Q: The target is phosphopantetheine adenylyltransferase from a Chlamydiota bacterium: MTMFKGLYAGTFDPPTLGHIEIIKRAAALFEILIVGIGENIEKRNSILTLEERIEALKKETASFSNIEIFSFTGLVTDFAKSQGVSTLIRGLRSEGDMEYEMQMANANHKIGNIETLFLMARDSTSQISSSLIRELSSHGAPLKDYIPSHLEEILHRRTKGTK

The starting minibinder is: MSEVAKRLQEAAKKQGIPAMVIDGEIIPFDLKSFENFEVIEGENYIIIKTKNRELKLKLDDDGKLKIEIEKR

A: All structures and outcomes here are computed predictions, which real binding may not follow.

Q: The first variant gives the binder alanine in place of Gln15, methionine in place of Val21 and glycine in place of Ser33. Gln15's backbone hydrogen-bonds to target Arg25, Val21 lies against target Ala105 and Phe118, and Ser33 has no lasting contact. What happens?

A: The modelled interface improves, and this becomes the incumbent. Ala15 keeps the bond, Gly33 stays clear, and Met21 also reaches target Met102. Its longer, flexible side chain may fill that hydrophobic patch better, though no mutation is tested alone.

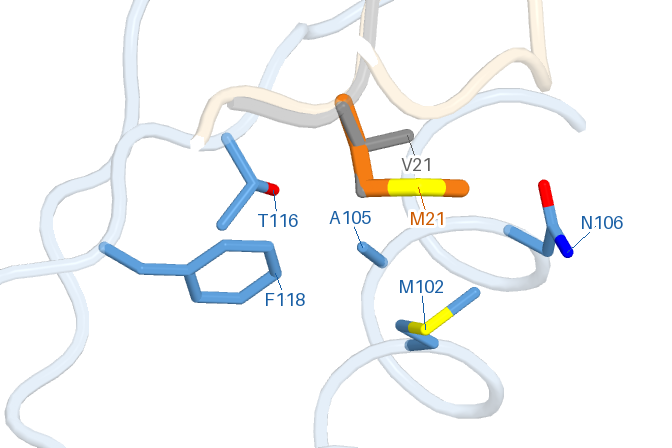
Methionine in place of Val21 near target Met102, Ala105 and Phe118, with old side chains gray, new ones orange and target residues blue. Each close-up shows one of several predicted models, with close polar atoms joined by dashes; only those that persist from model to model count as bonds in the text.

Q: What about phenylalanine in place of Arg53 and isoleucine in place of Lys66? The arginine hydrogen-bonds to target Asn113 and salt-bridges to Glu115; the lysine contacts target Ala28 and Leu29.

A: The calculation strongly disfavors them. Phe53 only grazes target Glu115 and Ile66 loses its contacts, probably because neither side chain can donate hydrogen bonds.

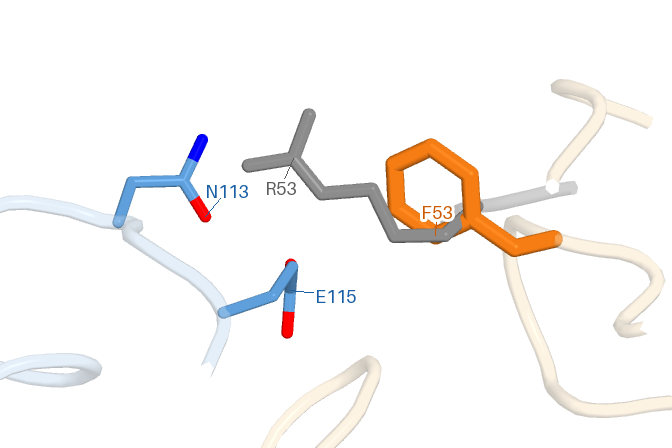
Phenylalanine in place of Arg53, near target Asn113 and Glu115.

Q: Lys14 bonds through its backbone to target Arg122, and Leu65 rests on target Leu29. Suppose they become arginine and isoleucine, respectively?

A: That is a much poorer predicted binder. Arg14 has no stable contact, Ile65 hardly reaches target Leu29, and binder Ile67 loses its backbone bond to that leucine. Branching nearer the backbone may fit position 65 poorly.

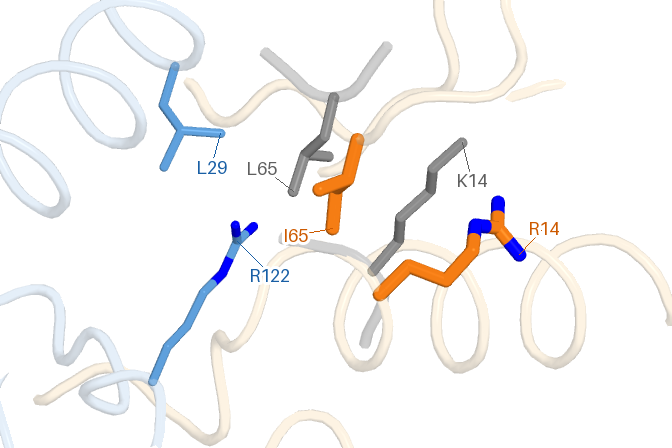
Isoleucine in place of Leu65 and arginine in place of Lys14, with target Leu29 and Arg122.

Q: And tryptophan in place of Met21, with methionine in place of Ile26? Both existing residues touch target Met102.

A: The modelled interface deteriorates sharply. Trp21 adds contact with target Asn106 and Met26 with target Phe118, while binder Arg53 loses a hydrogen bond. The contacts don't explain so large a drop.

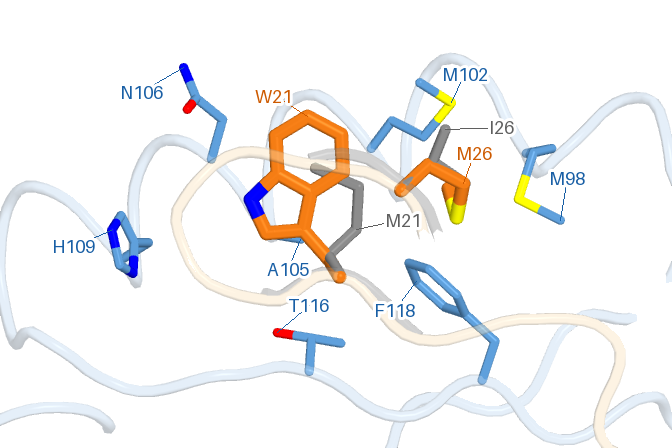
Tryptophan in place of Met21 and methionine in place of Ile26, near target Met102, Asn106 and Phe118.

Q: Next come phenylalanine in place of Pro18, leucine in place of Met20 and leucine in place of Arg53. Pro18 meets target Met98, Phe118 and Met120, Met20 meets target Thr87 and Leu117, and Arg53 pairs with target Glu115.

A: These are predicted to be highly deleterious, and the binder cannot be placed reliably. Losing the salt bridge or proline's rigidity could contribute.

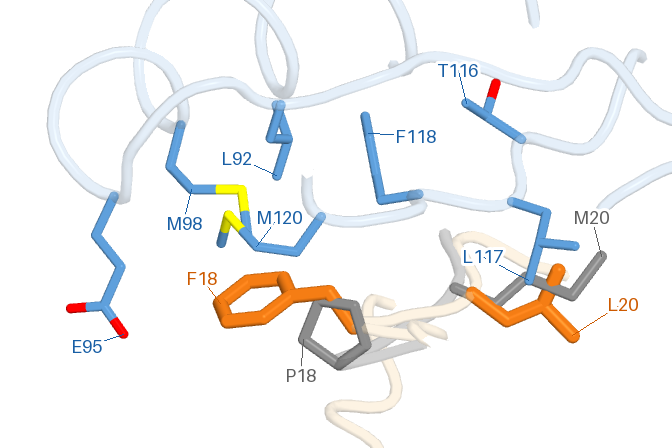
Phenylalanine in place of Pro18 and leucine in place of Met20, near target Leu117, Phe118 and Met120.

Q: How about glycine in place of Ala15, glutamate in place of Asp23 and threonine in place of Ile26? The first two bond through their backbones to target Arg25 and Glu115, respectively; Ile26 touches target Met102.

A: They are predicted to diminish binding greatly. Both bonds survive and Glu23 reaches target His109, but Thr26 only brushes target Met102. Threonine may be too small and polar, and glycine may loosen the binder's helix.

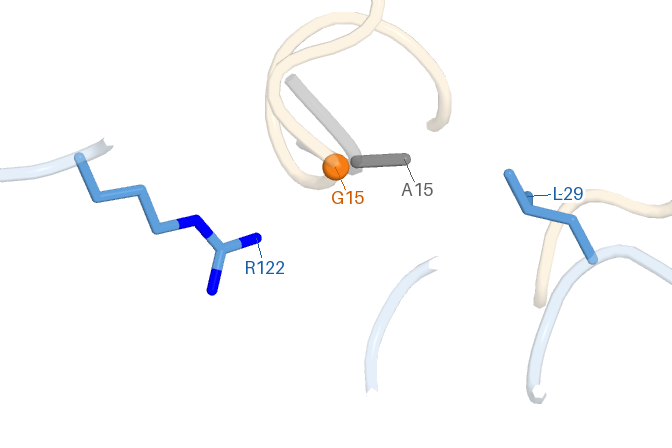
Glycine in place of Ala15, with target Leu29 and Arg122.

Q: Ile17 nestles among target Leu29, Leu117 and Leu119, beside the binder's Pro18, which lies on target Phe118. What of tryptophan in place of Ile17 and lysine in place of Pro18?

A: The calculation disfavors the pair. Lys18 gains a salt bridge to target Glu95, but Trp17 retains only target Leu117, suggesting its ring is too bulky for the leucine cluster.

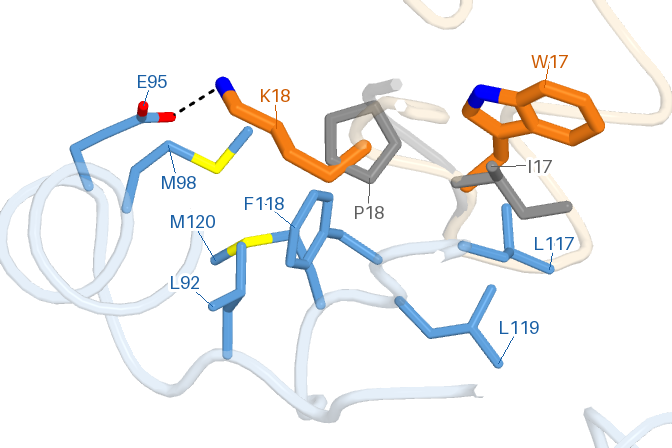
Lysine in place of Pro18 and tryptophan in place of Ile17, near target Glu95, Leu117 and Leu119.

Q: Consider leucine in place of binder Phe29, isoleucine in place of Leu65 and alanine in place of Glu68. The originals touch target Leu117, Leu29 and Phe4, respectively.

A: The modelled interface deteriorates. Ala68 still meets target Phe4, but the new leucine loses contact and Ile65 again scarcely reaches target Leu29. Thinner hydrophobic packing is a plausible cause.

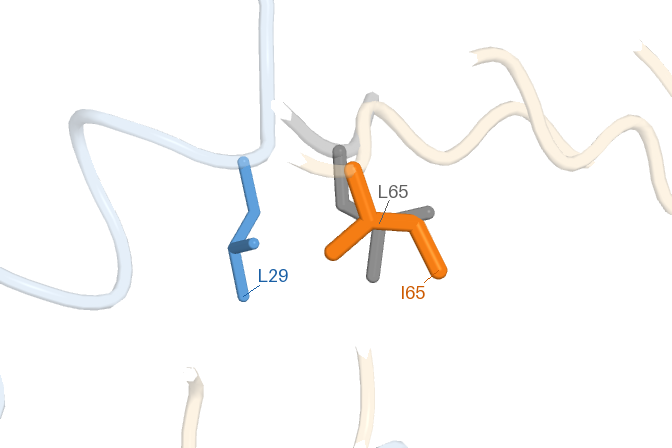
Isoleucine in place of Leu65, beside target Leu29.

Q: What follows from threonine in place of Asp23, whose backbone bonds to target Glu115, and aspartate in place of Glu70, which lies on target Phe4?

A: A far poorer predicted binder, with no dependable pose, although threonine removes a negative charge near target Glu115. The cause is unclear; aspartate may help shape the binder's loop at 23.

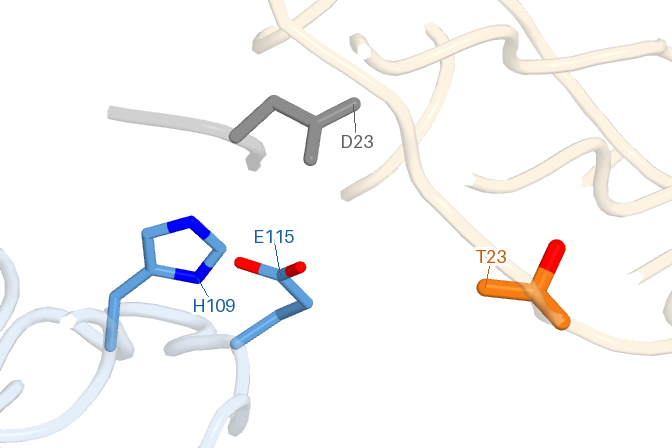
Threonine in place of Asp23, overlaid on the incumbent's pose near target His109 and Glu115.

Q: Ala19 pairs backbone to backbone with target Phe118, and Gly24 skims target Asn106 and His109. What if they become tyrosine and threonine, respectively?

A: That is strongly disfavored by the calculation. Tyr19 leans on target Met98 and Phe118, and Thr24 on target Asn106 and His109, but the backbone bond at 19 disappears. The added bulk may disturb strand pairing.

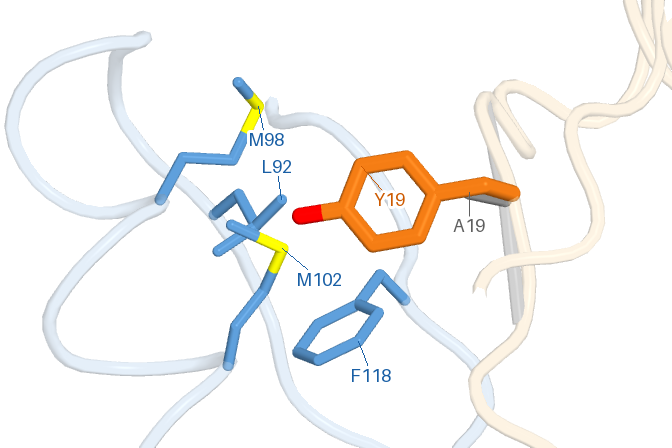
Tyrosine in place of Ala19, near target Met98 and Phe118.

Q: And arginine in place of Ile17, amid the target's leucines, plus alanine in place of Glu68, by target Phe4?

A: These are predicted to be severely deleterious, leaving the binder's placement uncertain. Putting a charge among leucines is probably costly.

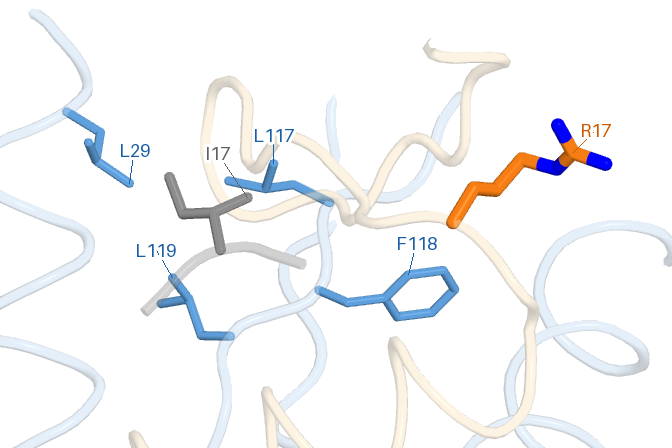
Arginine in place of Ile17, overlaid on the incumbent's pose near target Leu29, Leu117 and Leu119.

Q: Now take asparagine in place of Pro18, which touches target Met98, Phe118 and Met120, and valine in place of Ile22, which touches target Glu115.

A: The modelled interface deteriorates badly. Val22 keeps its contact. Asn18 gains a backbone bond to target Phe118 but packs only against Met120, so a polar side chain may suit this greasy surface poorly.

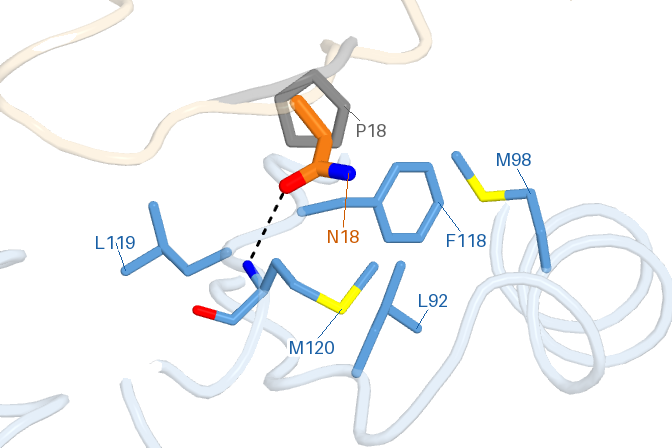
Asparagine in place of Pro18, near target Met98, Phe118 and Met120.

Q: What about valine in place of both Ile17, among the target's leucines, and Ile22, against target Glu115?

A: This is predicted to boost binding and becomes the incumbent. Val17 holds target Leu117 and Leu119 but releases Leu29, while Val22 keeps target Glu115 and binder Arg53 now packs there too. Smaller side chains may let the strand settle. Val22's presence here points to Asn18 as the previous variant's likelier problem.

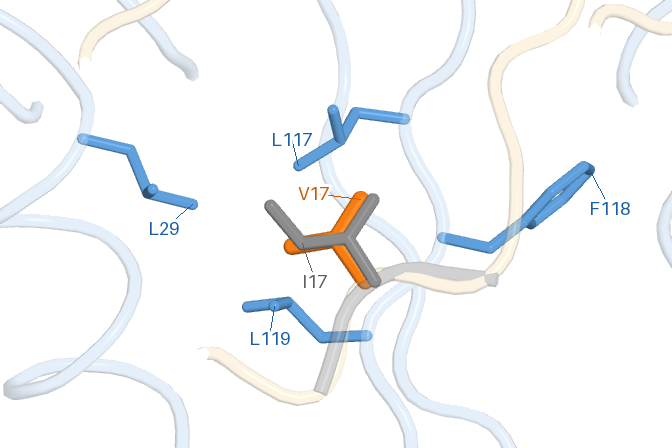
Valine in place of Ile17, near target Leu29, Leu117 and Leu119.

Q: Arg53 salt-bridges to target Glu115, Ile67 contacts target Leu29 and Leu117, and Glu68 touches target Phe4. Suppose they become aspartate, leucine and glutamine, respectively?

A: Predicted binding diminishes drastically, and no trustworthy pose emerges. Asp53 would face target Glu115 with a like charge, probably turning attraction into repulsion.

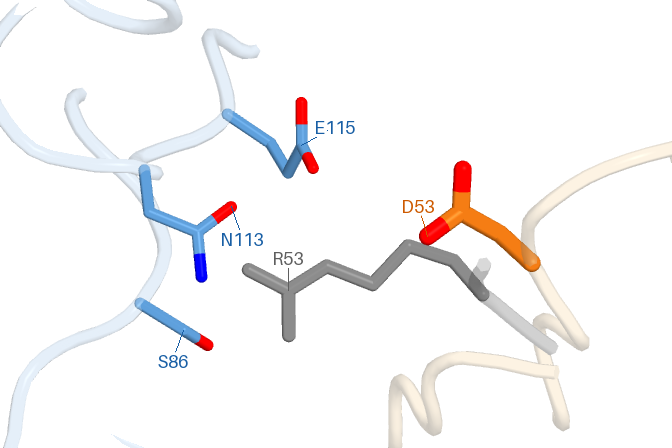
Aspartate in place of Arg53, overlaid on the incumbent's pose near target Asn113 and Glu115.

Q: How do isoleucine in place of Met20 and phenylalanine in place of Val22 fare? Met20 spans target Thr87 and Leu117, and Val22 meets target Glu115.

A: They make a poorer predicted binder. Phe22 still touches target Glu115, but Ile20 misses target Thr87, perhaps for lack of reach, and binder Arg53 loses its bond to target Asn113.

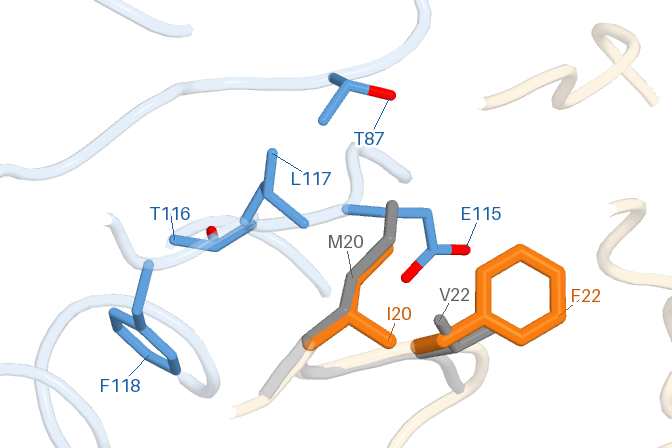
Isoleucine in place of Met20 and phenylalanine in place of Val22, near target Thr87, Glu115 and Leu117.

Q: And leucine in place of Ile26, against target Met102, with asparagine in place of Asp62, which has no persistent contact?

A: The pair is predicted to be beneficial and is carried forward. Leu26 keeps target Met102, Asn62 stays clear, and binder Val17 now reaches target Leu29. The contacts offer no clear explanation.

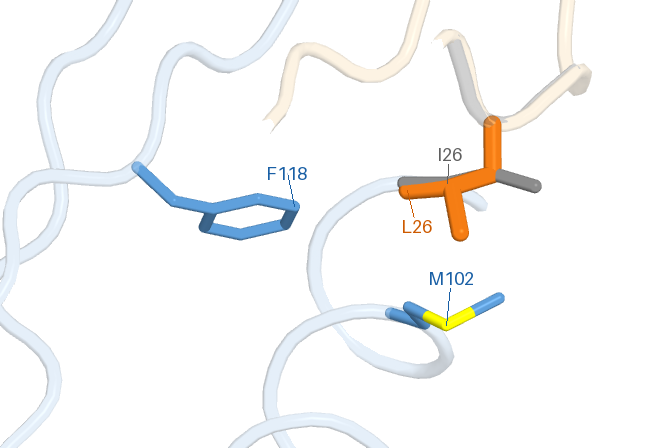
Leucine in place of Ile26, near target Met102 and Phe118.

Q: Which design is best overall?

A: That last variant, a far better predicted binder than the start, with a confidently modelled interface. It carries Ala15, Val17, Met21, Val22, Leu26, Gly33 and Asn62: MSEVAKRLQEAAKKAGVPAMMVDGELIPFDLKGFENFEVIEGENYIIIKTKNRELKLKLDDNGKLKIEIEKR

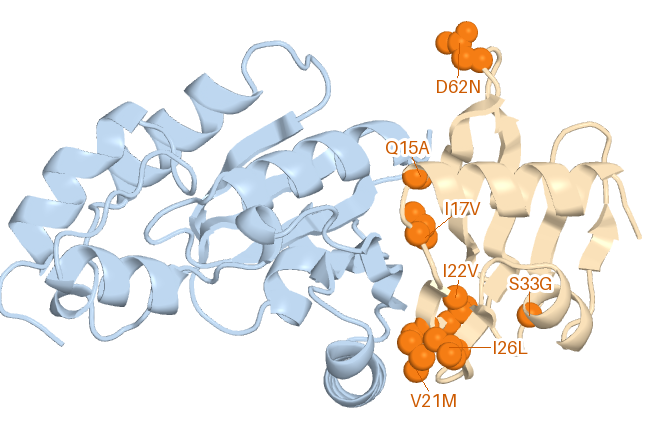
The final complex, with the target pale blue, the binder pale orange and side chains that differ from the start as orange spheres.

Q: What does this target want from a binder?

A: The predictions favor a binder segment, residues 16 to 23, whose backbone pairs with the target's strand from Glu115 to Met120. Its side chains are best modest and hydrophobic: valine at 17 among the target's leucines, proline at 18 on target Phe118, alanine at 19, methionine at 20 and 21, and valine at 22. Binder Leu26 joins Met21 on target Met102, Leu65 and Ile67 cover target Leu29, and Arg53 supplies a positive partner for target Glu115.

The predictions argue against bulky aromatics along that segment, charged or polar residues at 17 and 18, isoleucine at 65, and replacing Arg53 or Asp23. Because mutations come in groups, each preference is an inference, and extra contacts alone do not ensure better predicted binding.